# A minibinder against a Panacea domain protein

The target is a Panacea domain-containing protein from Bacillaceae, and the sequence used here may be a single domain of it.

Target sequence: MVKDILDISAALKKMYHSIYETTADFTEMKLHKMLYFAQKTHYMHFGEWLFNEDFEGWIHGPVNRKVRDAFVILPYNAITELTEKEEFTLREVTFEYGKYTAWELREMSHEEDAYKKSRVGLREDENGSEVINKQSIISDIRDNDYEDWNCEVH

Its site is largely helical. The nonpolar side chains of Phe46, Phe88 and Phe95 lie among the charged Glu84, Lys85, Arg91, Glu92 and Glu96, with Tyr20 and Glu21 also within the binder's reach. The binder, 64 residues long, meets this surface with two helices and an N-terminal loop.

Starting binder: MKKIIPDEDLTPEERERRRRAERAIRRLRKLIVDLFDSMSEEGQKEALEAYREAHEEYLRIFAQ

The two are predicted to dock like this:
Amino acid sequence: MVKDILDISAALKKMYHSIYETTADFTEMKLHKMLYFAQKTHYMHFGEWLFNEDFEGWIHGPVNRKVRDAFVILPYNAITELTEKEEFTLREVTFEYGKYTAWELREMSHEEDAYKKSRVGLREDENGSEVINKQSIISDIRDNDYEDWNCEVH
Amino acid sequence: MKKIIPDEDLTPEERERRRRAERAIRRLRKLIVDLFDSMSEEGQKEALEAYREAHEEYLRIFAQ
């Protein structure tokens, strides 16, 4: 059964705390970008979505409104039973993307064609909320082989 | 908080050792992904443990 994005968010925060021994820099912006790359990563590895909820292409990158609304109360010590695939994905994303600042992750998300497509017709400074299409995320995966995806960022 | 040691704080030999460790982790990742559905549940758990241990070893050496 596919988990709710908030369960994944809490598990990601817990993984982050476990690896980096803090959540002081685990900002809302950082969480949203790490969730986006976790979703992409999970599909790339296993052909499955980590969660069913969609992201919207906001001015500063992918955003999910449920996550935005719940961020302030998001626990870092939740007991969420992860499948092996889920744990693998969250560990990889925390290691590979968690080392970047929120700003760096924002820049990386802006390079995603799926994000760019959600912004078509908007000015750079214009707010927008178009859904980032799952098929566009799949296209981004297919344009890159697995090794290029393996955090060969910049 | 653990932070990855910046490249400027490493000797050229240490940078090369780090790059080899990173390649080893990427190769392990690819192997696990490619074989995941062919593993037993016990094998999957063992692979996750090996993956976790590889990352922890990396952080022990290259983070401060």

All structures and outcomes here come from comparing computed models, and none has been measured. Each variant is built on the best design so far and judged against it.

## K45M and L59V

The complex bearing K45M and L59V is likely far looser than the starting one. In the binder's second helix, Lys45 originally rests against target Glu84, and Leu59 against target Phe95. The variant cannot be placed reliably on the target, so its contacts are unknown, and neither substitution can be singled out. Both are dropped.

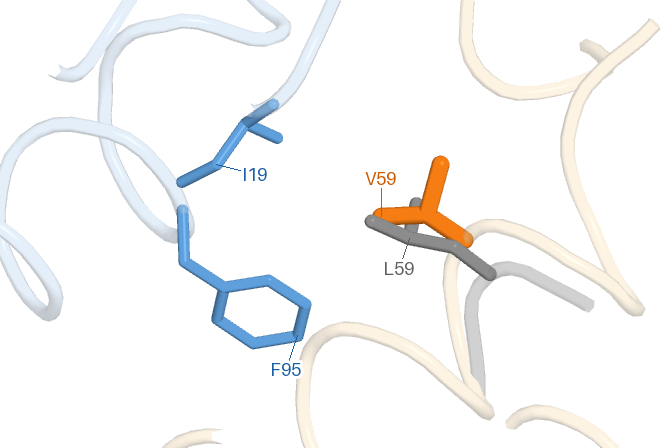
L59V near target Ile19 and Phe95, with the old side chain in gray, the new one in orange and the target's residues in blue. Each close-up shows one of several predicted models, with close polar atoms joined by dashes; some don't hold up in repeat predictions, and the text doesn't count them.

## Y58F

The Y58F variant is predicted to bind more tightly than the starting design. Either ring at this second-helix position lies against target Phe95, and binder Lys2 now also touches target Tyr20. Removing the hydroxyl plausibly suits a nonpolar neighbor while preserving the ring's shape. Y58F is carried forward.

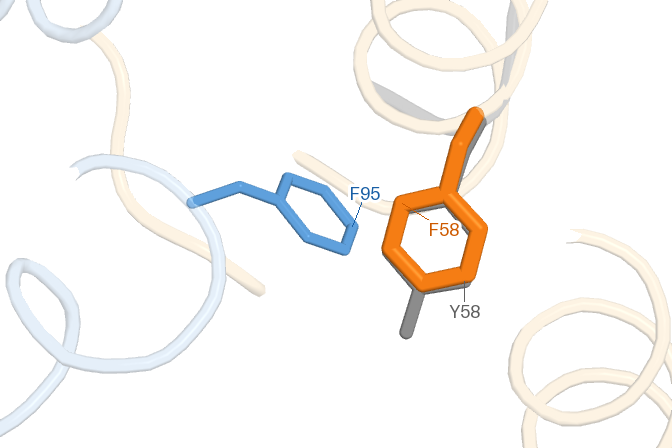
Y58F beside target Phe95.

## A63L

Following A63L, the target is expected to be bound much more weakly. Ala63, in the binder's C-terminal tail, has no consistent partner. Leucine reaches target Tyr20, but binder Lys2 loses both its backbone hydrogen bond and its packing with that residue, and binder Tyr51 leaves target Arg91. The two ends of the binder may be competing for Tyr20. Ala63 stays.

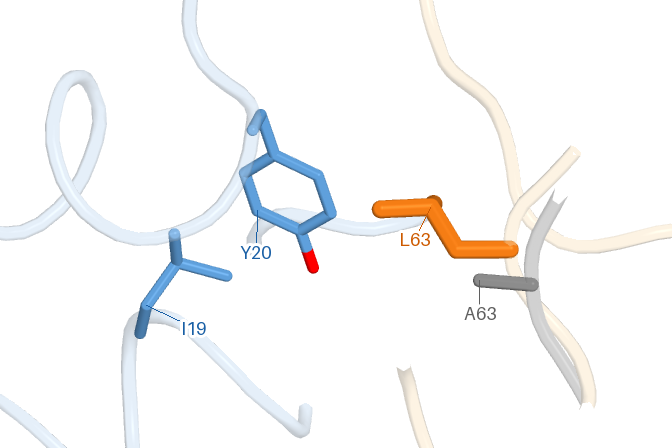
A63L near target Ile19 and Tyr20.

## F58W

With F58W in place, the best design so far remains the better predicted binder. Tryptophan still meets target Phe95, and binder Glu22 gains a salt bridge to target Lys99. However, binder Arg26 approaches that same positive charge, and binder Tyr51 loses target Arg91. The larger ring may shift how the helices sit, and Phe58 is kept.

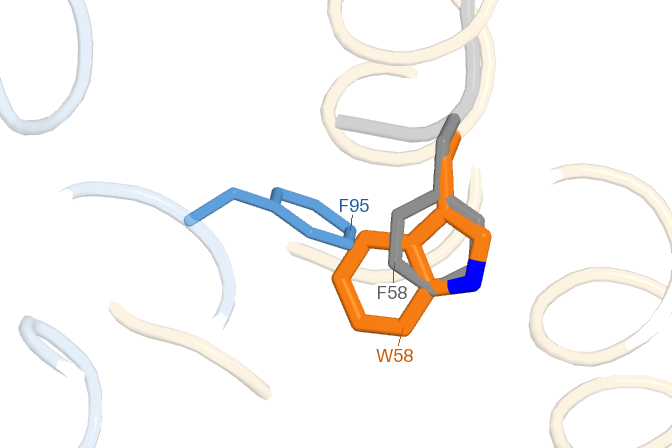
F58W beside target Phe95.

## V33P and H55F

Given V33P and H55F, predicted binding drops sharply. Val33 in the binder's first helix normally contacts target His45 and Phe88, while His55 in the second contacts target Phe95. No dependable binding arrangement emerges for the variant. Proline tends to disrupt helices, but its effect cannot be separated from that of Phe55. Neither is retained.

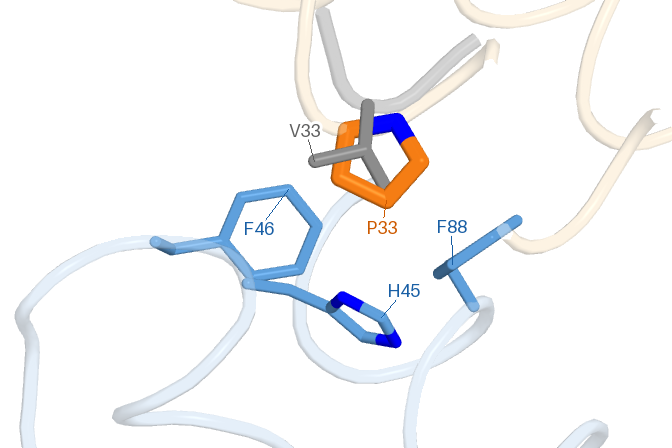
V33P near target His45, Phe46 and Phe88.

## L48A

In the L48A variant, the modelled association is weaker. Leu48, in the binder's second helix, spans target Glu84 and Phe88, whereas alanine only grazes Glu84. The lost nonpolar cover over Phe88 probably matters most. Binder Arg26 gains a salt bridge to target Glu96, though it also nears target Lys99. Leu48 stays.

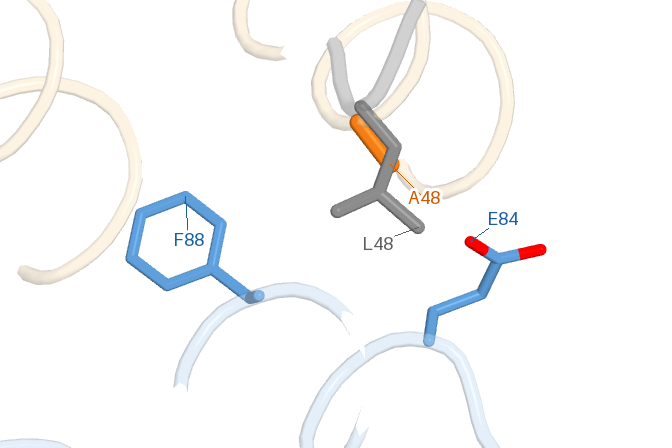
L48A beside target Glu84 and Phe88.

## F58L

The complex bearing F58L is likely much looser than that of the best design so far. Leucine still touches target Phe95, but binder Ile25 no longer does, and binder Tyr51 loses target Arg91. With the tyrosine and tryptophan results, this suggests that a flat ring of phenylalanine's size best supports the surrounding packing. Phe58 remains.

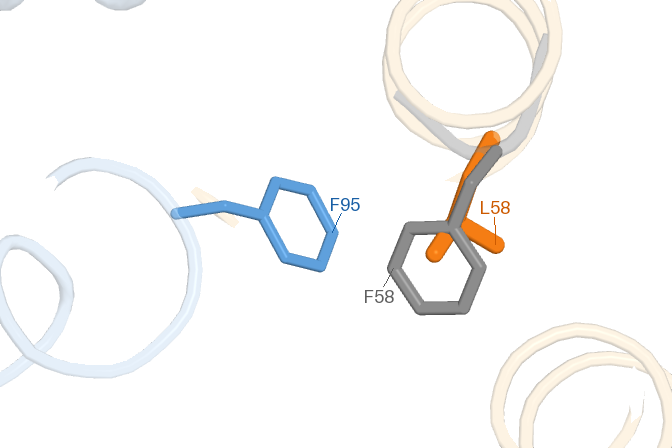
F58L beside target Phe95.

## F36Y

The F36Y variant is predicted to bind far less tightly. Phe36, in the binder's first helix, sits against target Phe46, Glu84 and Lys85. With tyrosine, the binder's position becomes uncertain. The added hydroxyl may lack room or a hydrogen-bonding partner, although no reliable structure confirms this. F36Y is discarded.

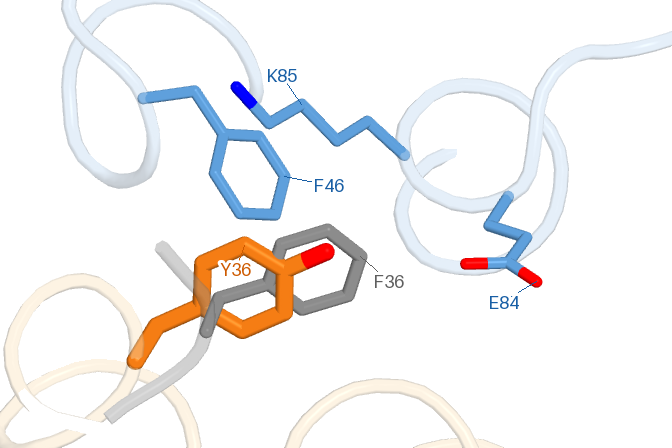
F36Y among target Phe46, Glu84 and Lys85.

## K3R and R23H

Following K3R and R23H, the target should be bound about as well as before, according to the models. Binder Lys3, in the N-terminal loop, has no stable partner. Arginine there hydrogen-bonds to target Tyr16, touches Tyr20 and forms a salt bridge with Asp25, but approaches the target's positive Lys30. First-helix position 23 makes no lasting contact with either side chain. The new interactions bring no net gain, and the pair is set aside.

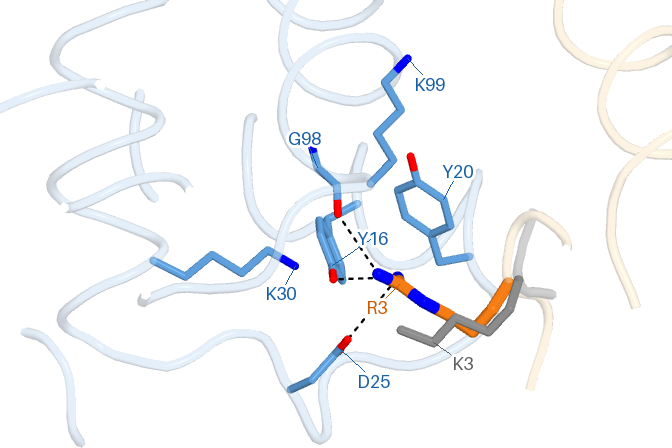
K3R among target Tyr16, Tyr20, Asp25, Lys30, Gly98 and Lys99.

## E14Q and H55L

With E14Q and H55L, the variant is predicted to outperform the best design so far. Position 14, in the binder's first helix, has no regular target contact before or after. Leu55 keeps the histidine's contact with target Phe95 and adds target Arg91. A nonpolar side chain could suit both the ring and the arginine's hydrocarbon stem, but E14Q also removes a negative charge, and neither is tested alone. Both are carried forward.

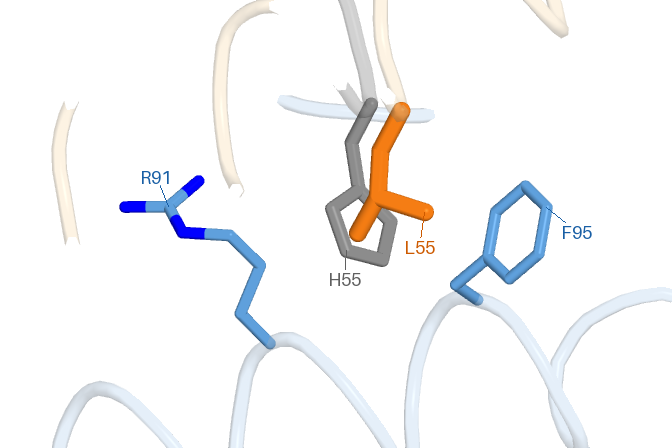
H55L beside target Arg91 and Phe95.

## K30R

Given K30R, predicted binding stays about level. Lys30, in the binder's first helix, only brushes target Glu152, and arginine only brushes target Trp149. Exchanging one long positive side chain for another seems to matter little at this margin of the interface. Lys30 is kept.

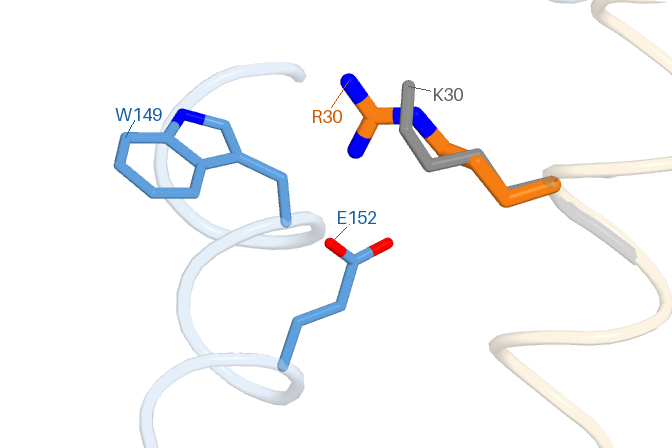
K30R near target Trp149 and Glu152.

## L59Y

In the L59Y variant, the computed association is much weaker. Tyrosine keeps the leucine's contact with target Phe95 and extends to target Ile19, while binder Arg26 pairs with target Glu96 and nears Lys99. These contacts do not readily explain the loss, though the bulkier, more polar side chain may fit poorly. Leu59 stays.

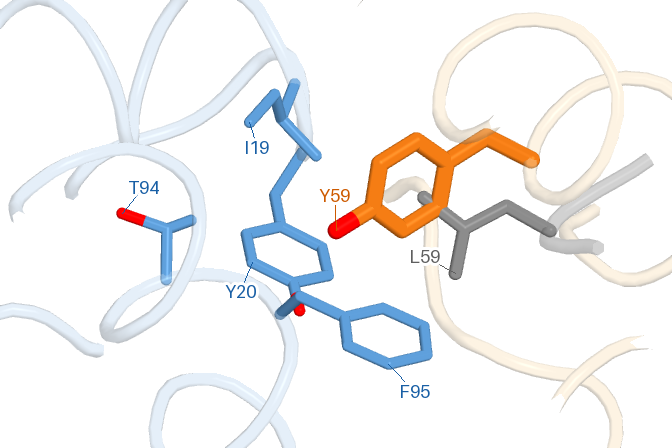
L59Y among target Ile19, Tyr20, Thr94 and Phe95.

## V33Q

The complex bearing V33Q is likely far looser. Binder Val33 presents a compact nonpolar surface to target His45 and Phe88, and with glutamine no trustworthy complex is obtained. A longer, polar side chain probably fits this spot badly. Valine is retained, having also outperformed the variant containing proline.

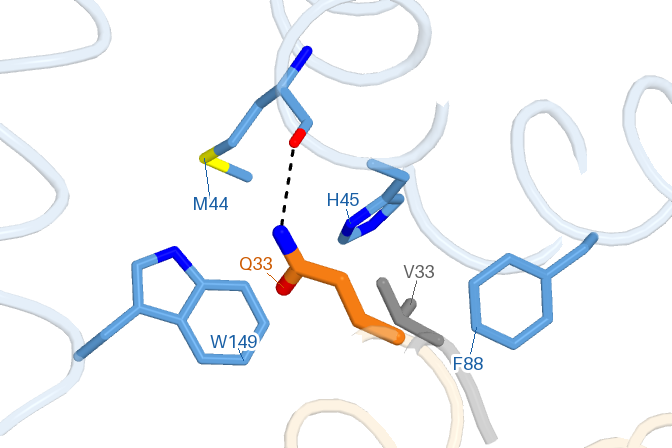
V33Q among target Met44, His45, Phe88 and Trp149.

## K2I

The K2I variant is predicted to bind more tightly than the best design so far. Lys2, in the binder's N-terminal loop, touches target Tyr20 and forms a salt bridge with Glu21. Isoleucine gives up that bridge, lies against both residues and makes a backbone hydrogen bond to Tyr20. Its branched, nonpolar side chain may settle the loop better than a flexible lysine does. K2I is carried forward.

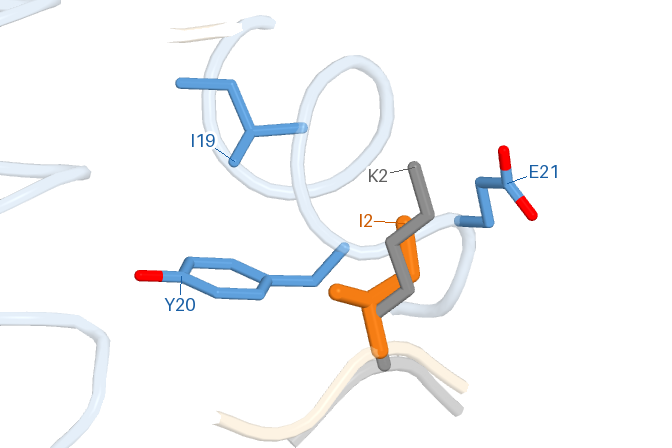
K2I near target Ile19, Tyr20 and Glu21.

## I2K and D37K

Following I2K and D37K, the target is expected to be bound far less well. The restored Lys2 keeps the isoleucine's contacts, although it was the less favored residue in the preceding comparison. In the binder's first helix, D37K removes the salt bridge to target Lys85. Binder Phe36 also loses target Glu84, and binder Leu48 loses Glu87. The charge reversal plausibly adds to the cost of I2K, but it is not tested alone. Both are dropped.

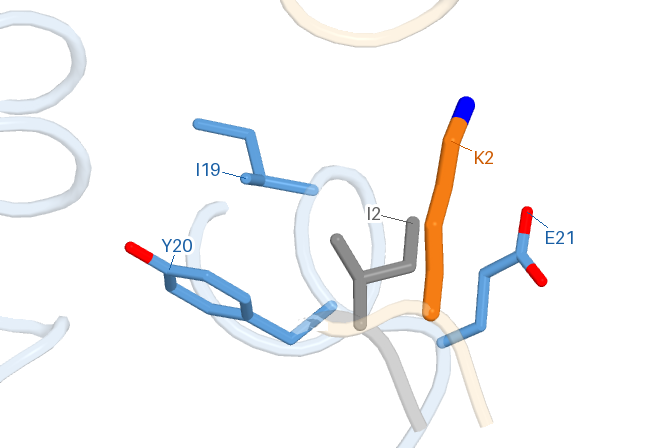
I2K near target Ile19, Tyr20 and Glu21.

## Q44R

With Q44R, the variant roughly matches the best design so far in predicted binding. Gln44, in the binder's second helix, touches target Glu84, and arginine adds a salt bridge to it. Meanwhile, binder Lys45, Leu48 and Tyr51 lose contact with target Glu84, Glu87 and Glu92, respectively. The gain and losses may cancel, and Gln44 stays.

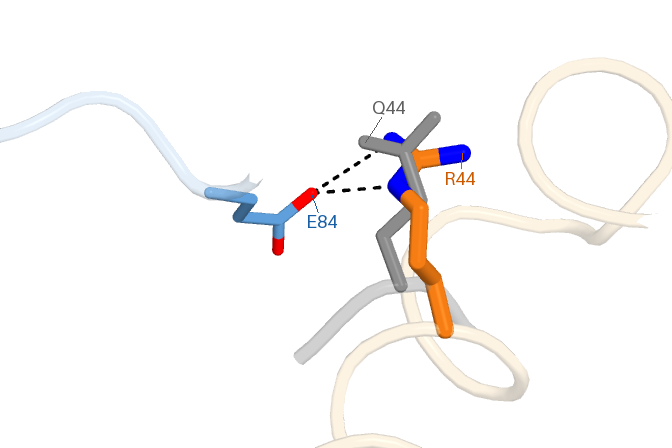
Q44R beside target Glu84.

## L59Y alongside Ile2

Given L59Y in the binder that now carries Ile2, predicted binding falls steeply. Tyrosine again adds target Ile19 to the Phe95 contact, but binder Lys45 loses target Glu84 and binder Leu48 loses Glu87. A large penalty in both backgrounds suggests that tyrosine itself is ill suited here. Leu59 is kept.

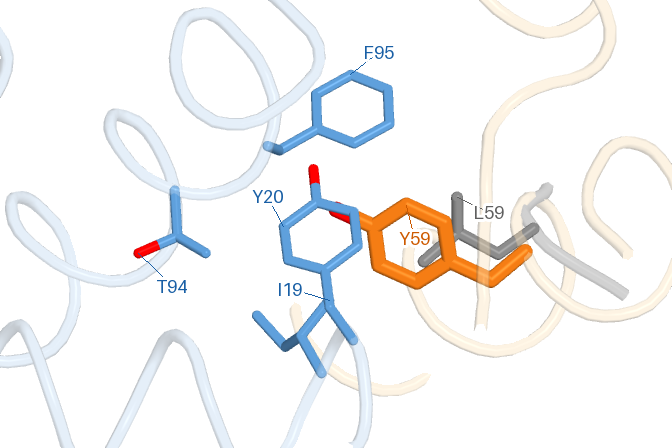
L59Y among target Ile19, Tyr20, Thr94 and Phe95.

## Y51H

In the Y51H variant, the modelled association is weaker. Tyr51, in the binder's second helix, covers target Phe88, Arg91 and Glu92. Histidine keeps Phe88 and hydrogen-bonds to Glu92 but no longer reaches Arg91. Binder Arg29 picks up target His45, while binder Leu48 loses target Glu87. The broader ring seems worth more than the new hydrogen bond, and Tyr51 stays.

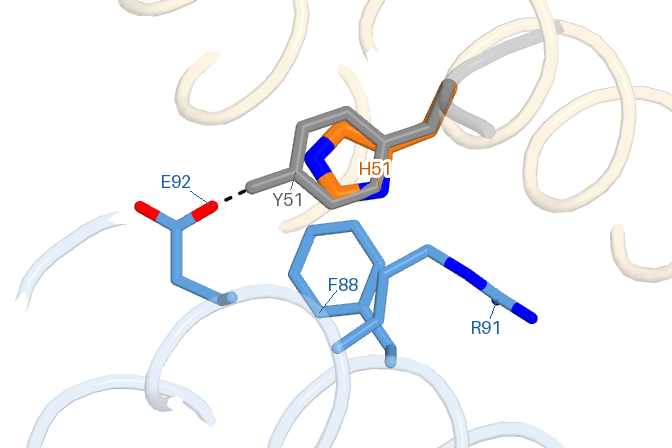
Y51H beside target Phe88, Arg91 and Glu92.

## A63L alongside Ile2, Gln14 and Leu55

The complex bearing A63L in this background is likely about as tight as that of the best design so far. Unlike alanine, Leu63 reaches target Tyr20, but only lightly. Binder Met1 loses target Thr22, and binder Ile2 loses target Glu21 and its backbone hydrogen bond to Tyr20. The contacts leave unclear why the earlier large penalty is absent. Ala63 is retained.

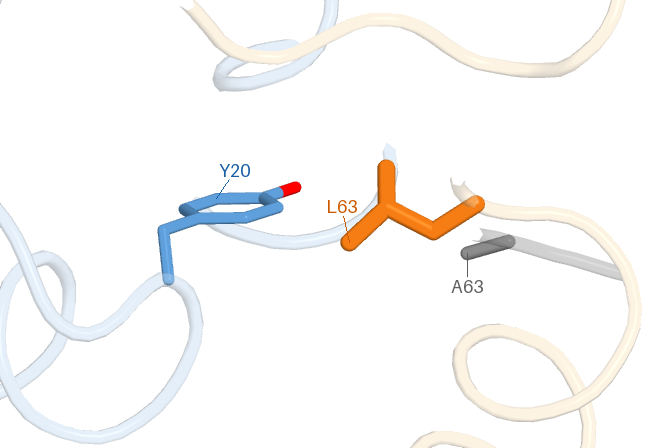
A63L near target Tyr20.

## The best design overall

The best design carries K2I, E14Q, H55L and Y58F. It is predicted to bind far better than the starting design, and its interface is modelled with confidence.

Final binder: MIKIIPDEDLTPEQRERRRRAERAIRRLRKLIVDLFDSMSEEGQKEALEAYREALEEFLRIFAQ

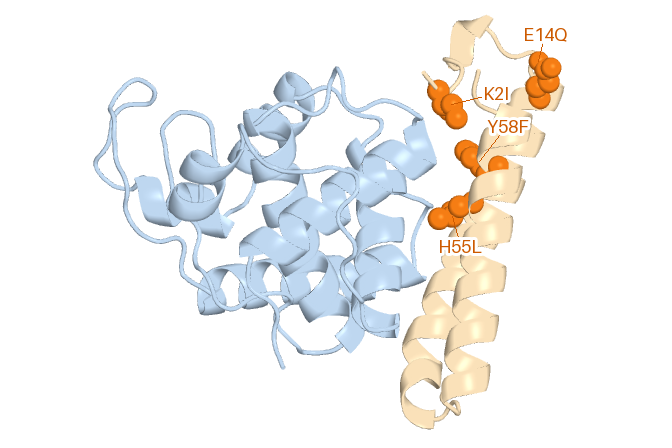
The whole final complex, with the target in pale blue, the binder in pale orange and the side chains that differ from the start as orange spheres.

## What this target wants from a binder

The predictions favor closely fitted nonpolar side chains over the target's phenylalanines. Around target Phe88, they favor compact Val33, full-length Leu48 and the broad ring of Tyr51 on the binder, with Phe36 against nearby target Phe46. Target Phe95 is covered by binder Ile25, Leu55, Phe58 and Leu59. Phenylalanine leads the residues tried at 58, while the support for Leu55 is shared with Gln14.

At the binder's N-terminus, isoleucine is preferred to lysine at position 2, against target Tyr20 and Glu21. The favored design also keeps salt bridges from binder Arg29 to target Glu92 and Glu96, and from binder Asp37 to target Lys85, although neither residue is varied alone.

The models argue against tyrosine at binder positions 36 and 59, glutamine at 33, and smaller side chains at 48 and 51. Leucine at 63 is at best neutral, and the variants with arginine at 3, 30 or 44 bring no predicted gain. On this surface, the fit of the central side chains appears to count for more than extra contacts at the rim.